Interviewer: How does a binder grip a surface where oily side chains lie beside acidic ones and exposed loop backbone? That is the problem at this site on a PaaI family thioesterase from Pseudomonadota.

The target reads: MANPADIVPFAKLTGIEIQTLEKDRVVGTLTVRSEICNIASGPAASIHGGALMTFADALGAFGAFQNLPEGCEASTTSESKTNFLSHAPIGSVLTGEAVPLKVGKRLSVWQTKITREDGELVAVVTQSQIYL

The starting 69-residue minibinder reads: MTLEERLARLEESIRRARSKYDKLTQRIEVAKRRGEEYGEDEERSYFARAVLEQLELLRADVRRKIAAV

Here is the predicted structure of the unmutated complex.
Amino acid sequence: MANPADIVPFAKLTGIEIQTLEKDRVVGTLTVRSEICNIASGPAASIHGGALMTFADALGAFGAFQNLPEGCEASTTSESKTNFLSHAPIGSVLTGEAVPLKVGKRLSVWQTKITREDGELVAVVTQSQIYL
Amino acid sequence: MTLEERLARLEESIRRARSKYDKLTQRIEVAKRRGEEYGEDEERSYFARAVLEQLELLRADVRRKIAAV
Repeated sequence: MANPADIVPFAKLTGIEIQTLEKDRVVGTLTVRSEICNIASGPAASIHGGALMTFADALGAFGAFQNLPEGCEASTTSESKTNFLSHAPIGSVLTGEAVPLKVGKRLSVWQTKITREDGELVAVVTQSQIYL
Repeated sequence: MTLEERLARLEESIRRARSKYDKLTQRIEVAKRRGEEYGEDEERSYFARAVLEQLELLRADVRRKIAAV
């Protein structure tokens, strides 16, 4: 079997792992490492907002793919809005759960909730995926 | 949802993802023969392949859980 990890270098770089990949639900995990934090070490180190945005974008893109209409073979993110709600320190294991708010013929809209292990909401992302 | 229902959904998803991947690959082959641009379809095929491979890994996990029951 070919090694699938080498096909998606950005997913490998960030450490996103997919746990569920269905038409109506995408779940992934992301461990907060120093390389994806606002500062490299110490008690103030927390996941960088850009890493949270990347995490949600990946989950929404996978969800959109699961819902590609007939005649479409791709989608792309046309808009994404993130509300950053809580910090996530180094060592945290974050769970992202993306669900569709709407799946249409020309686009789909996804909401991803990113939580810490204790259930605290770290971020909420709403994104639009345009079908090409 | 039962493990069997999850497996059935994964099988359908794999079929659809493979169909999308195959269409992209065929378009790329045609473009290469004609000397036309194929960079967009190549990029799209990498993502389609990534989705397909993730689905196949998840199917393997579900199959192991069913066999353990």

Designer: It has to cover nonpolar surface while leaving polar groups with partners or water, and this binder approaches with two helices. All structures and binding effects here are computed, not measured. Each variant is compared with the template, meaning the best design so far.

Interviewer: Does p.Leu10Tyr/p.Ala50Leu/p.Gln54Thr disrupt the binder's association with the target?

Designer: Yes, severe disruption is predicted. In the template, binder Leu10 grazes target Leu21, Ala50 grazes target Val8, and Gln54 rests against target Ile18. The variant cannot be placed reliably, so its contacts single out no culprit.

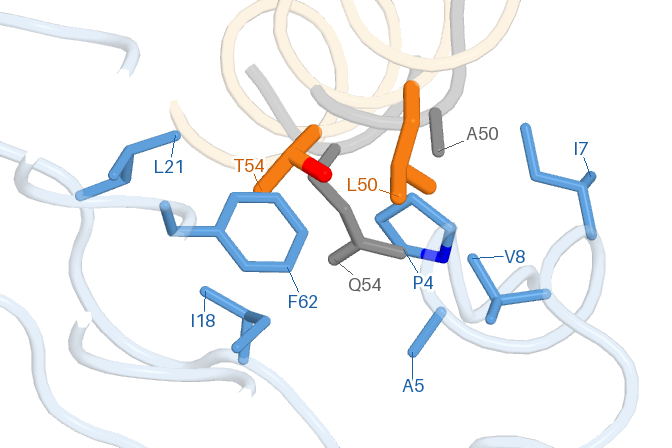
The replacements p.Gln54Thr/p.Ala50Leu near target Ile7, Val8, Ile18 and Leu21, with old side chains gray, new ones orange and target residues blue. Only one of the repeated predictions is pictured each time, with dashes for its possible hydrogen bonds; the text goes by what most predictions agree on, which may be fewer bonds.

Interviewer: Up, down, or flat: binding after p.Ala50Leu alone?

Designer: Far down, in the prediction, again with no dependable binding arrangement. Leucine may be hard to fit near target Val8 as this template's second helix sits, but that is an inference.

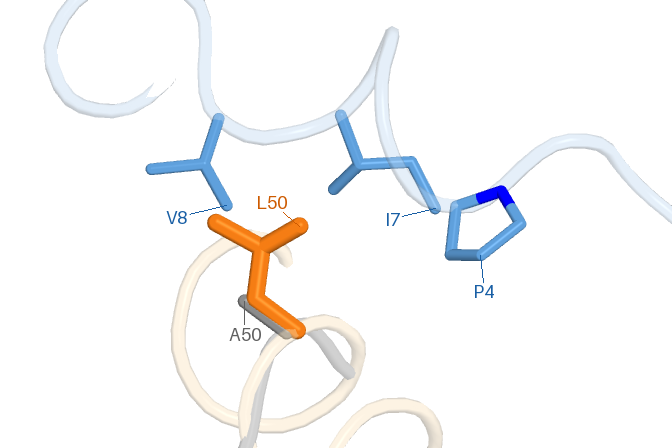
The p.Ala50Leu variant laid onto the template's pose, beside target Pro4, Ile7 and Val8.

Interviewer: If the template acquires p.Lys23Arg/p.Tyr46Asp/p.Ala50Leu, which direction would binding move?

Designer: Steeply downward, as modelled. The binder shifts, and its position 23 trades contact with target Glu73 for a salt bridge to Glu70. Asp46 loses tyrosine's light touch on target Ile7, which Leu50 now meets. The individual effects are entangled.

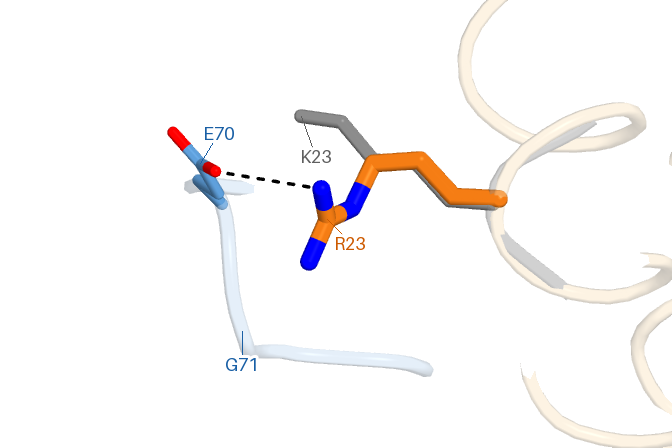
The p.Lys23Arg site near target Glu70 and Gly71, with the old binder laid onto the new pose.

Interviewer: Would p.Tyr46Asp by itself compromise the binder's hold?

Designer: Yes, the predicted hold is much weaker. The faint contact with target Ile7 disappears and the binder shifts. Its Ser13 rearranges its hydrogen bonding, and its Lys20 leaves target Phe65 and Cys72. A marginal residue apparently can influence how the whole binder sits.

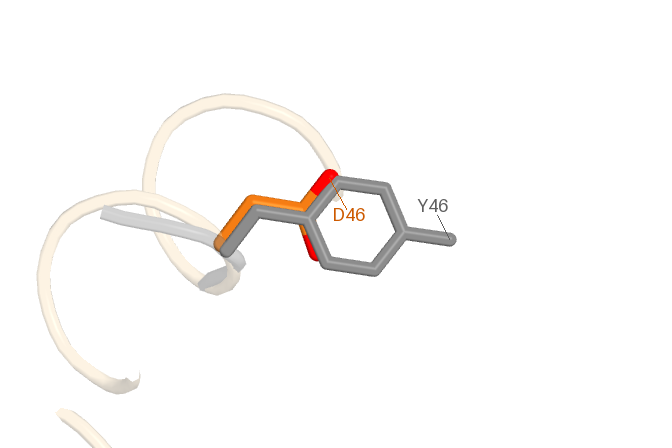
The p.Tyr46Asp site, with the old binder laid onto the new pose.

Interviewer: Tell me whether p.Arg6Ser/p.Lys20Leu/p.Ala50Glu gains or loses affinity.

Designer: It loses a great deal of predicted affinity and finds no credible placement. Binder Arg6 only brushes target Glu22, whereas Lys20 hydrogen-bonds to the backbone of target Pro69 and Cys72. Leucine cannot do that, and Glu50 could put a charge near nonpolar target Val8, but neither is established as the cause.

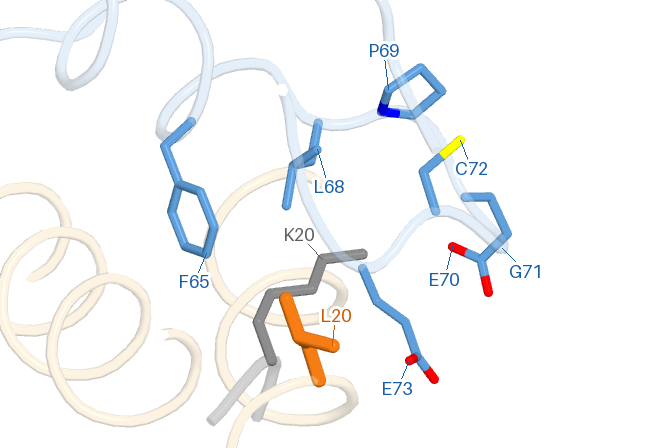
The p.Lys20Leu site beside target Phe65 and the loop from Leu68 to Glu73.

Interviewer: Does p.Leu24His disrupt association?

Designer: Yes, modelled association weakens. Histidine lies against target Glu73 as leucine does, but binder Lys20 loses its hydrogen bond to target Pro69 and its packing against Cys72 and Glu73. The more polar ring may unsettle the fit along this loop, despite new contacts elsewhere.

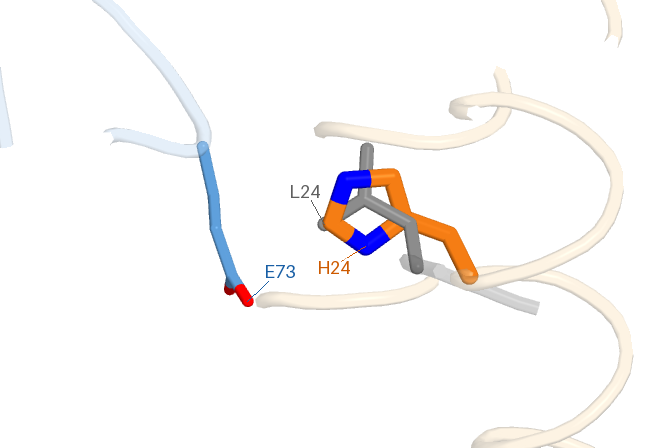
The p.Leu24His site with target Glu73.

Interviewer: Up, down, or flat after p.Leu55Val?

Designer: Sharply down, by prediction. Binder Leu55 spans target Leu21 and Gln66, while the shorter valine reaches only Leu21. Reach probably matters here, and valine's branching near the backbone also suits a helix less well.

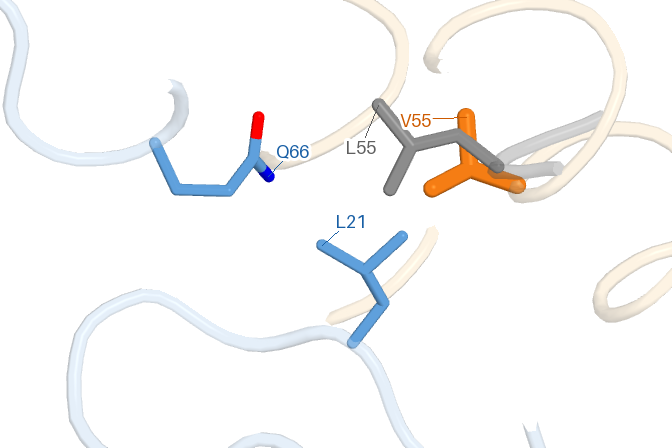
The p.Leu55Val site with target Leu21 and Gln66.

Interviewer: Suppose the template acquires p.Leu10Tyr/p.Gln54Thr/p.Lys65Glu. Where would binding move?

Designer: Upward, the prediction says, and this becomes the template. Thr54 keeps glutamine's contact with target Ile18 and adds Leu21, while binder Ala50 settles against target Ile7. Tyr10 only skims target Leu21, and binder position 65 has no lasting contact before or after. Threonine's methyl group plausibly suits the nonpolar patch, but the credit belongs to the set.

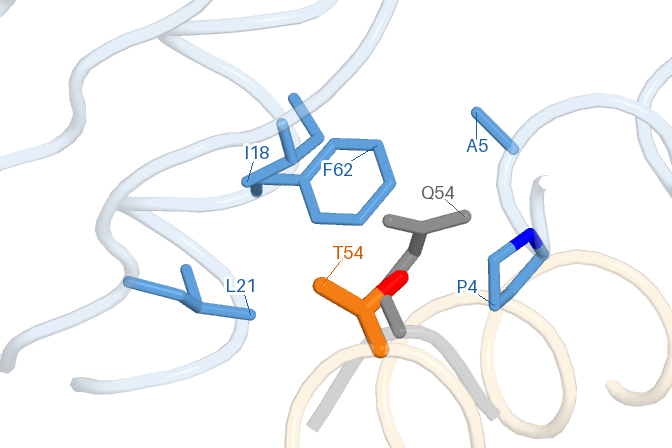
The p.Gln54Thr site among target Pro4, Ala5, Ile18, Leu21 and Phe62.

Interviewer: Would p.Ala50Leu compromise the hold of this template?

Designer: Unlikely; the computed hold stays about the same, so alanine remains. Leucine adds target Val8 and Phe62 to the Ile7 contact, but binder Tyr46 leaves target Ile7, and binder Glu53 and Leu57 leave target Pro4. Those changes may cancel. A replacement that is very costly in the starting design is tolerated here.

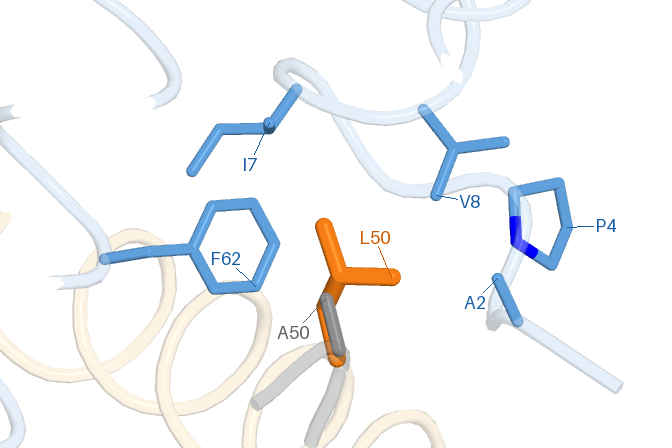
The p.Ala50Leu site among target Pro4, Ile7, Val8 and Phe62.

Interviewer: Does p.Arg27His/p.Arg44His/p.Leu58Tyr gain or lose affinity?

Designer: It loses predicted affinity heavily. Binder Arg27's salt bridge to target Glu73 dwindles to a glancing contact with the shorter, mostly neutral histidine. His44 still meets target Ala74. Tyr58 keeps target Thr20 and Leu21 but exchanges packing on Gln19 for a hydrogen bond to its backbone. The lost charge pair is a reasonable suspect, though it is not isolated.

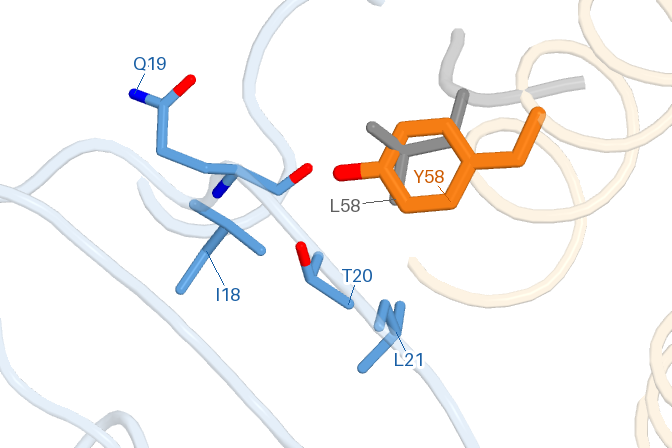
The p.Leu58Tyr site along target Ile18, Gln19, Thr20 and Leu21.

Interviewer: Does p.Lys20Ile/p.Arg49Leu/p.Ala50Leu disrupt association?

Designer: No, predicted association is essentially unaffected, and the template stays. Ile20 retains target Phe65 and Glu73 without lysine's hydrogen bonds to the loop. Leu49 meets target Ile7 as arginine does, and position 50 moves from Ile7 to target Pro4, Val8 and Phe62. Either the new packing compensates, or those hydrogen bonds contribute little.

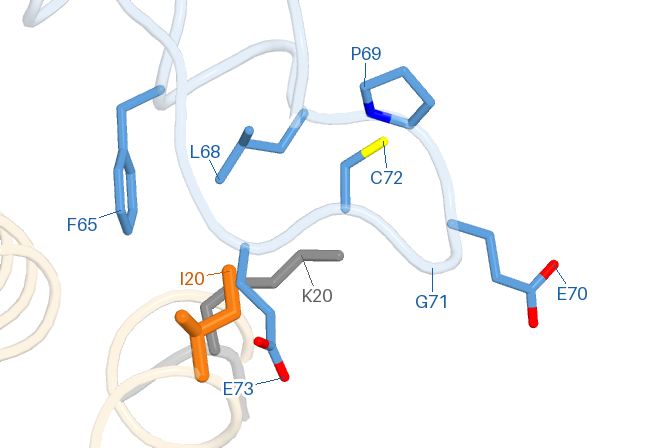
The p.Lys20Ile site beside target Phe65 and residues Leu68 to Glu73.

Interviewer: Up, down, or flat with p.Leu24Asn?

Designer: Down by a wide margin, as computed. Asparagine loses leucine's contact with target Glu73, and binder Lys20 and Lys23 stop lying against that residue too. Together with the histidine result, this suggests that position 24 needs nonpolar bulk. Even a glutamate has a hydrocarbon stem to cover.

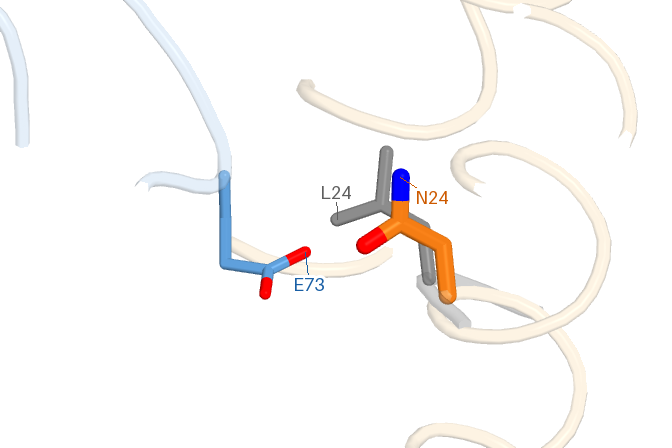
The p.Leu24Asn site with target Glu73.

Interviewer: If the template takes on p.Thr25Ala, which way would binding go?

Designer: Probably nowhere; the prediction is flat. Neither side chain engages the target steadily, so trimming this position presumably removes nothing the interface uses. Threonine stays.

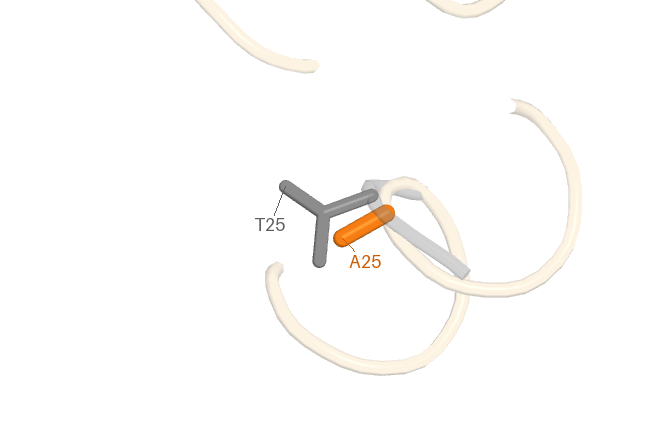
The p.Thr25Ala site on the binder.

Interviewer: Would p.Arg44Tyr/p.Thr54Ile/p.Leu55Trp compromise the hold?

Designer: Yes, it is expected to suffer badly. In the template, Arg44 meets target Ala74, Thr54 meets target Ile18 and Leu21, and Leu55 meets target Leu21 and Gln66. Enlarging both neighbours could crowd Leu21, but there is no trustworthy arrangement of the variant to confirm that.

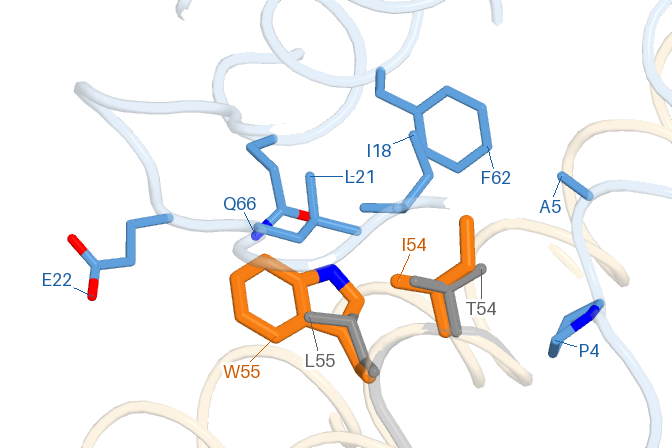
The p.Thr54Ile/p.Leu55Trp sites laid onto the template's pose, near target Ile18, Leu21, Phe62 and Gln66.

Interviewer: Tell me whether p.Lys20Arg/p.Ala48Phe/p.Arg49His gains or loses affinity.

Designer: Modelled affinity falls a long way. Arg20 hydrogen-bonds to the target loop's backbone but gives up Phe65. Phe48 extends beyond alanine's contact with target Phe65 to Leu68 and Glu73, and His49 loses target Ile7. Binder Lys23 and Leu24 also leave Glu73. The large ring may intrude on the loop, though any of these replacements could contribute.

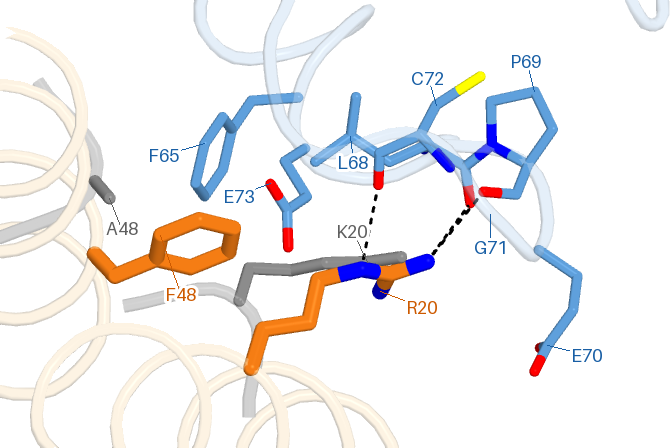
The p.Lys20Arg/p.Ala48Phe sites beside target Phe65 and residues Leu68 to Glu73.

Interviewer: Does p.Lys20Val disrupt association?

Designer: No, it is predicted to stay much the same, and lysine is retained. Valine keeps target Phe65 and Glu73 while dropping the contacts with Leu68, Pro69 and Cys72. Lysine's hydrogen bonds therefore look dispensable in this template, perhaps because they barely repay the cost of taking its charge out of water.

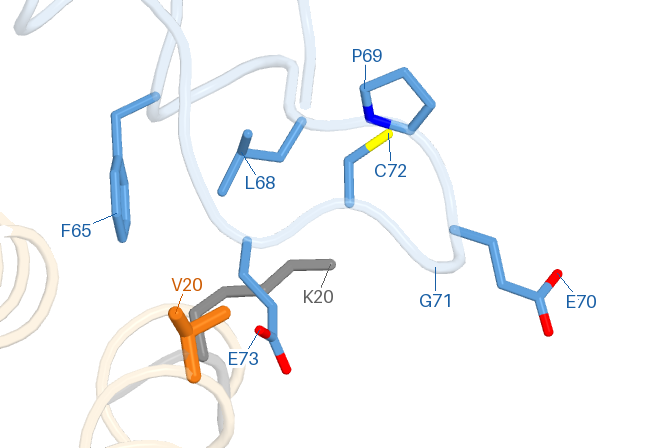
The p.Lys20Val site near target Phe65 and the loop from Leu68 to Glu73.

Interviewer: Up, down, or flat: p.Tyr46Asp on the present template?

Designer: Up, in the prediction, and it is carried forward. Aspartate lies against target Ile7 just as tyrosine does, so the contacts do not explain the gain. The same replacement shifts the starting design and costs it dearly, whereas here the binder stays in place.

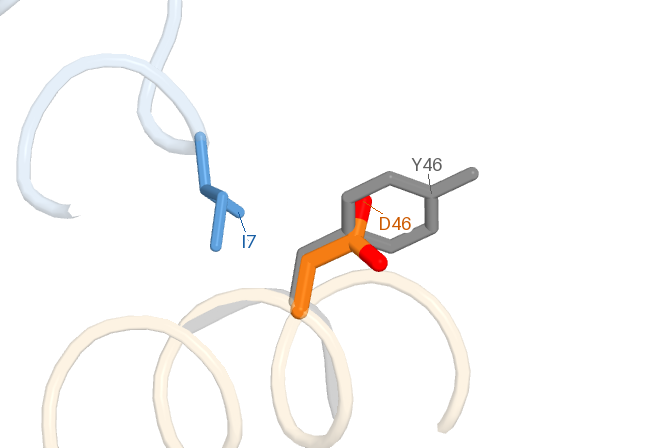
The p.Tyr46Asp site with target Ile7.

Interviewer: Suppose that template acquires p.Ala48Leu. Which direction would binding move?

Designer: Strongly downward, as modelled. Leucine still touches target Phe65, but binder Lys20 loses target Phe65 and Glu73, and binder Ser13 loses its hydrogen bond to target Gln66. As in the phenylalanine variant, extra bulk here seems to displace the first helix's contacts.

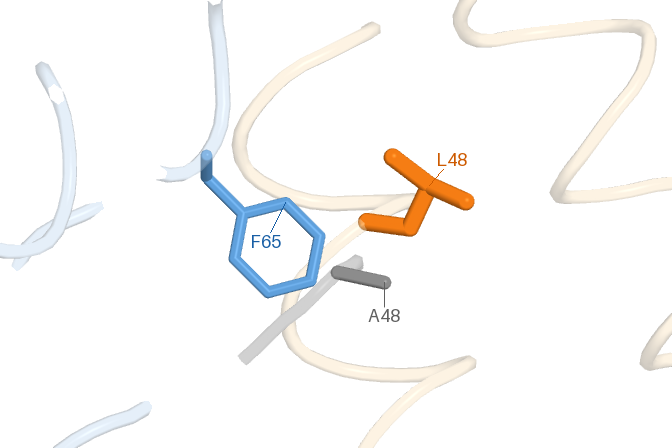
The p.Ala48Leu site with target Phe65.

Interviewer: Which design comes out best overall?

Designer: The one carrying p.Leu10Tyr/p.Tyr46Asp/p.Gln54Thr/p.Lys65Glu, with a confidently modelled interface and far better predicted binding than the start.

Its sequence reads: MTLEERLARYEESIRRARSKYDKLTQRIEVAKRRGEEYGEDEERSDFARAVLETLELLRADVRREIAAV

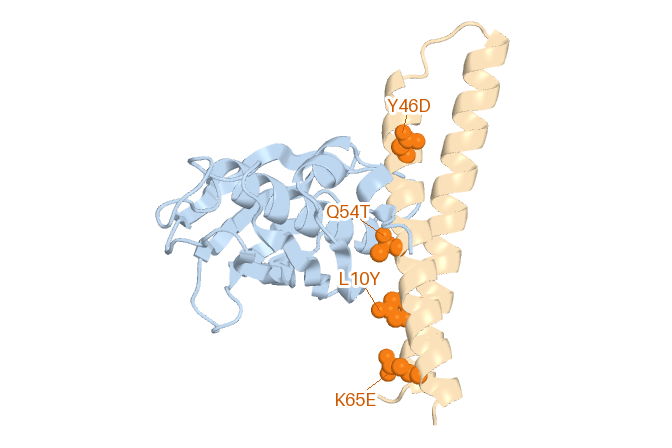
The whole final complex, with the target pale blue, the binder pale orange and side chains that differ from the start as orange spheres.

Interviewer: So what does this target want from a binder?

Designer: The predictions favor a closely fitted nonpolar centre. Binder Phe47 and Val51 cover target Phe62 and Phe65, although no variant probes those binder positions. Beside them, small Ala48 is preferred against target Phe65. Along the target strand from Ile18 to Leu21, the favored design has compact Thr54, which arrives with other replacements, and leucines at 55 and 58.

At the edge, it surrounds target Glu73 with nonpolar Leu24 and salt bridges from Lys23 and Arg27, while binder Ser13 hydrogen-bonds to target Gln66. Binder position 20 accepts lysine or valine, both of which reach target Phe65 and Glu73.

The predictions argue against enlarging binder position 48, shortening 55 or making 24 polar, and more tentatively against removing the charge at 27 or adding bulk at 54 and 55 together. Positions 46 and 50 depend on their surroundings: aspartate at 46 is favored, and leucine at 50 tolerated, only in the background carrying p.Leu10Tyr/p.Gln54Thr/p.Lys65Glu.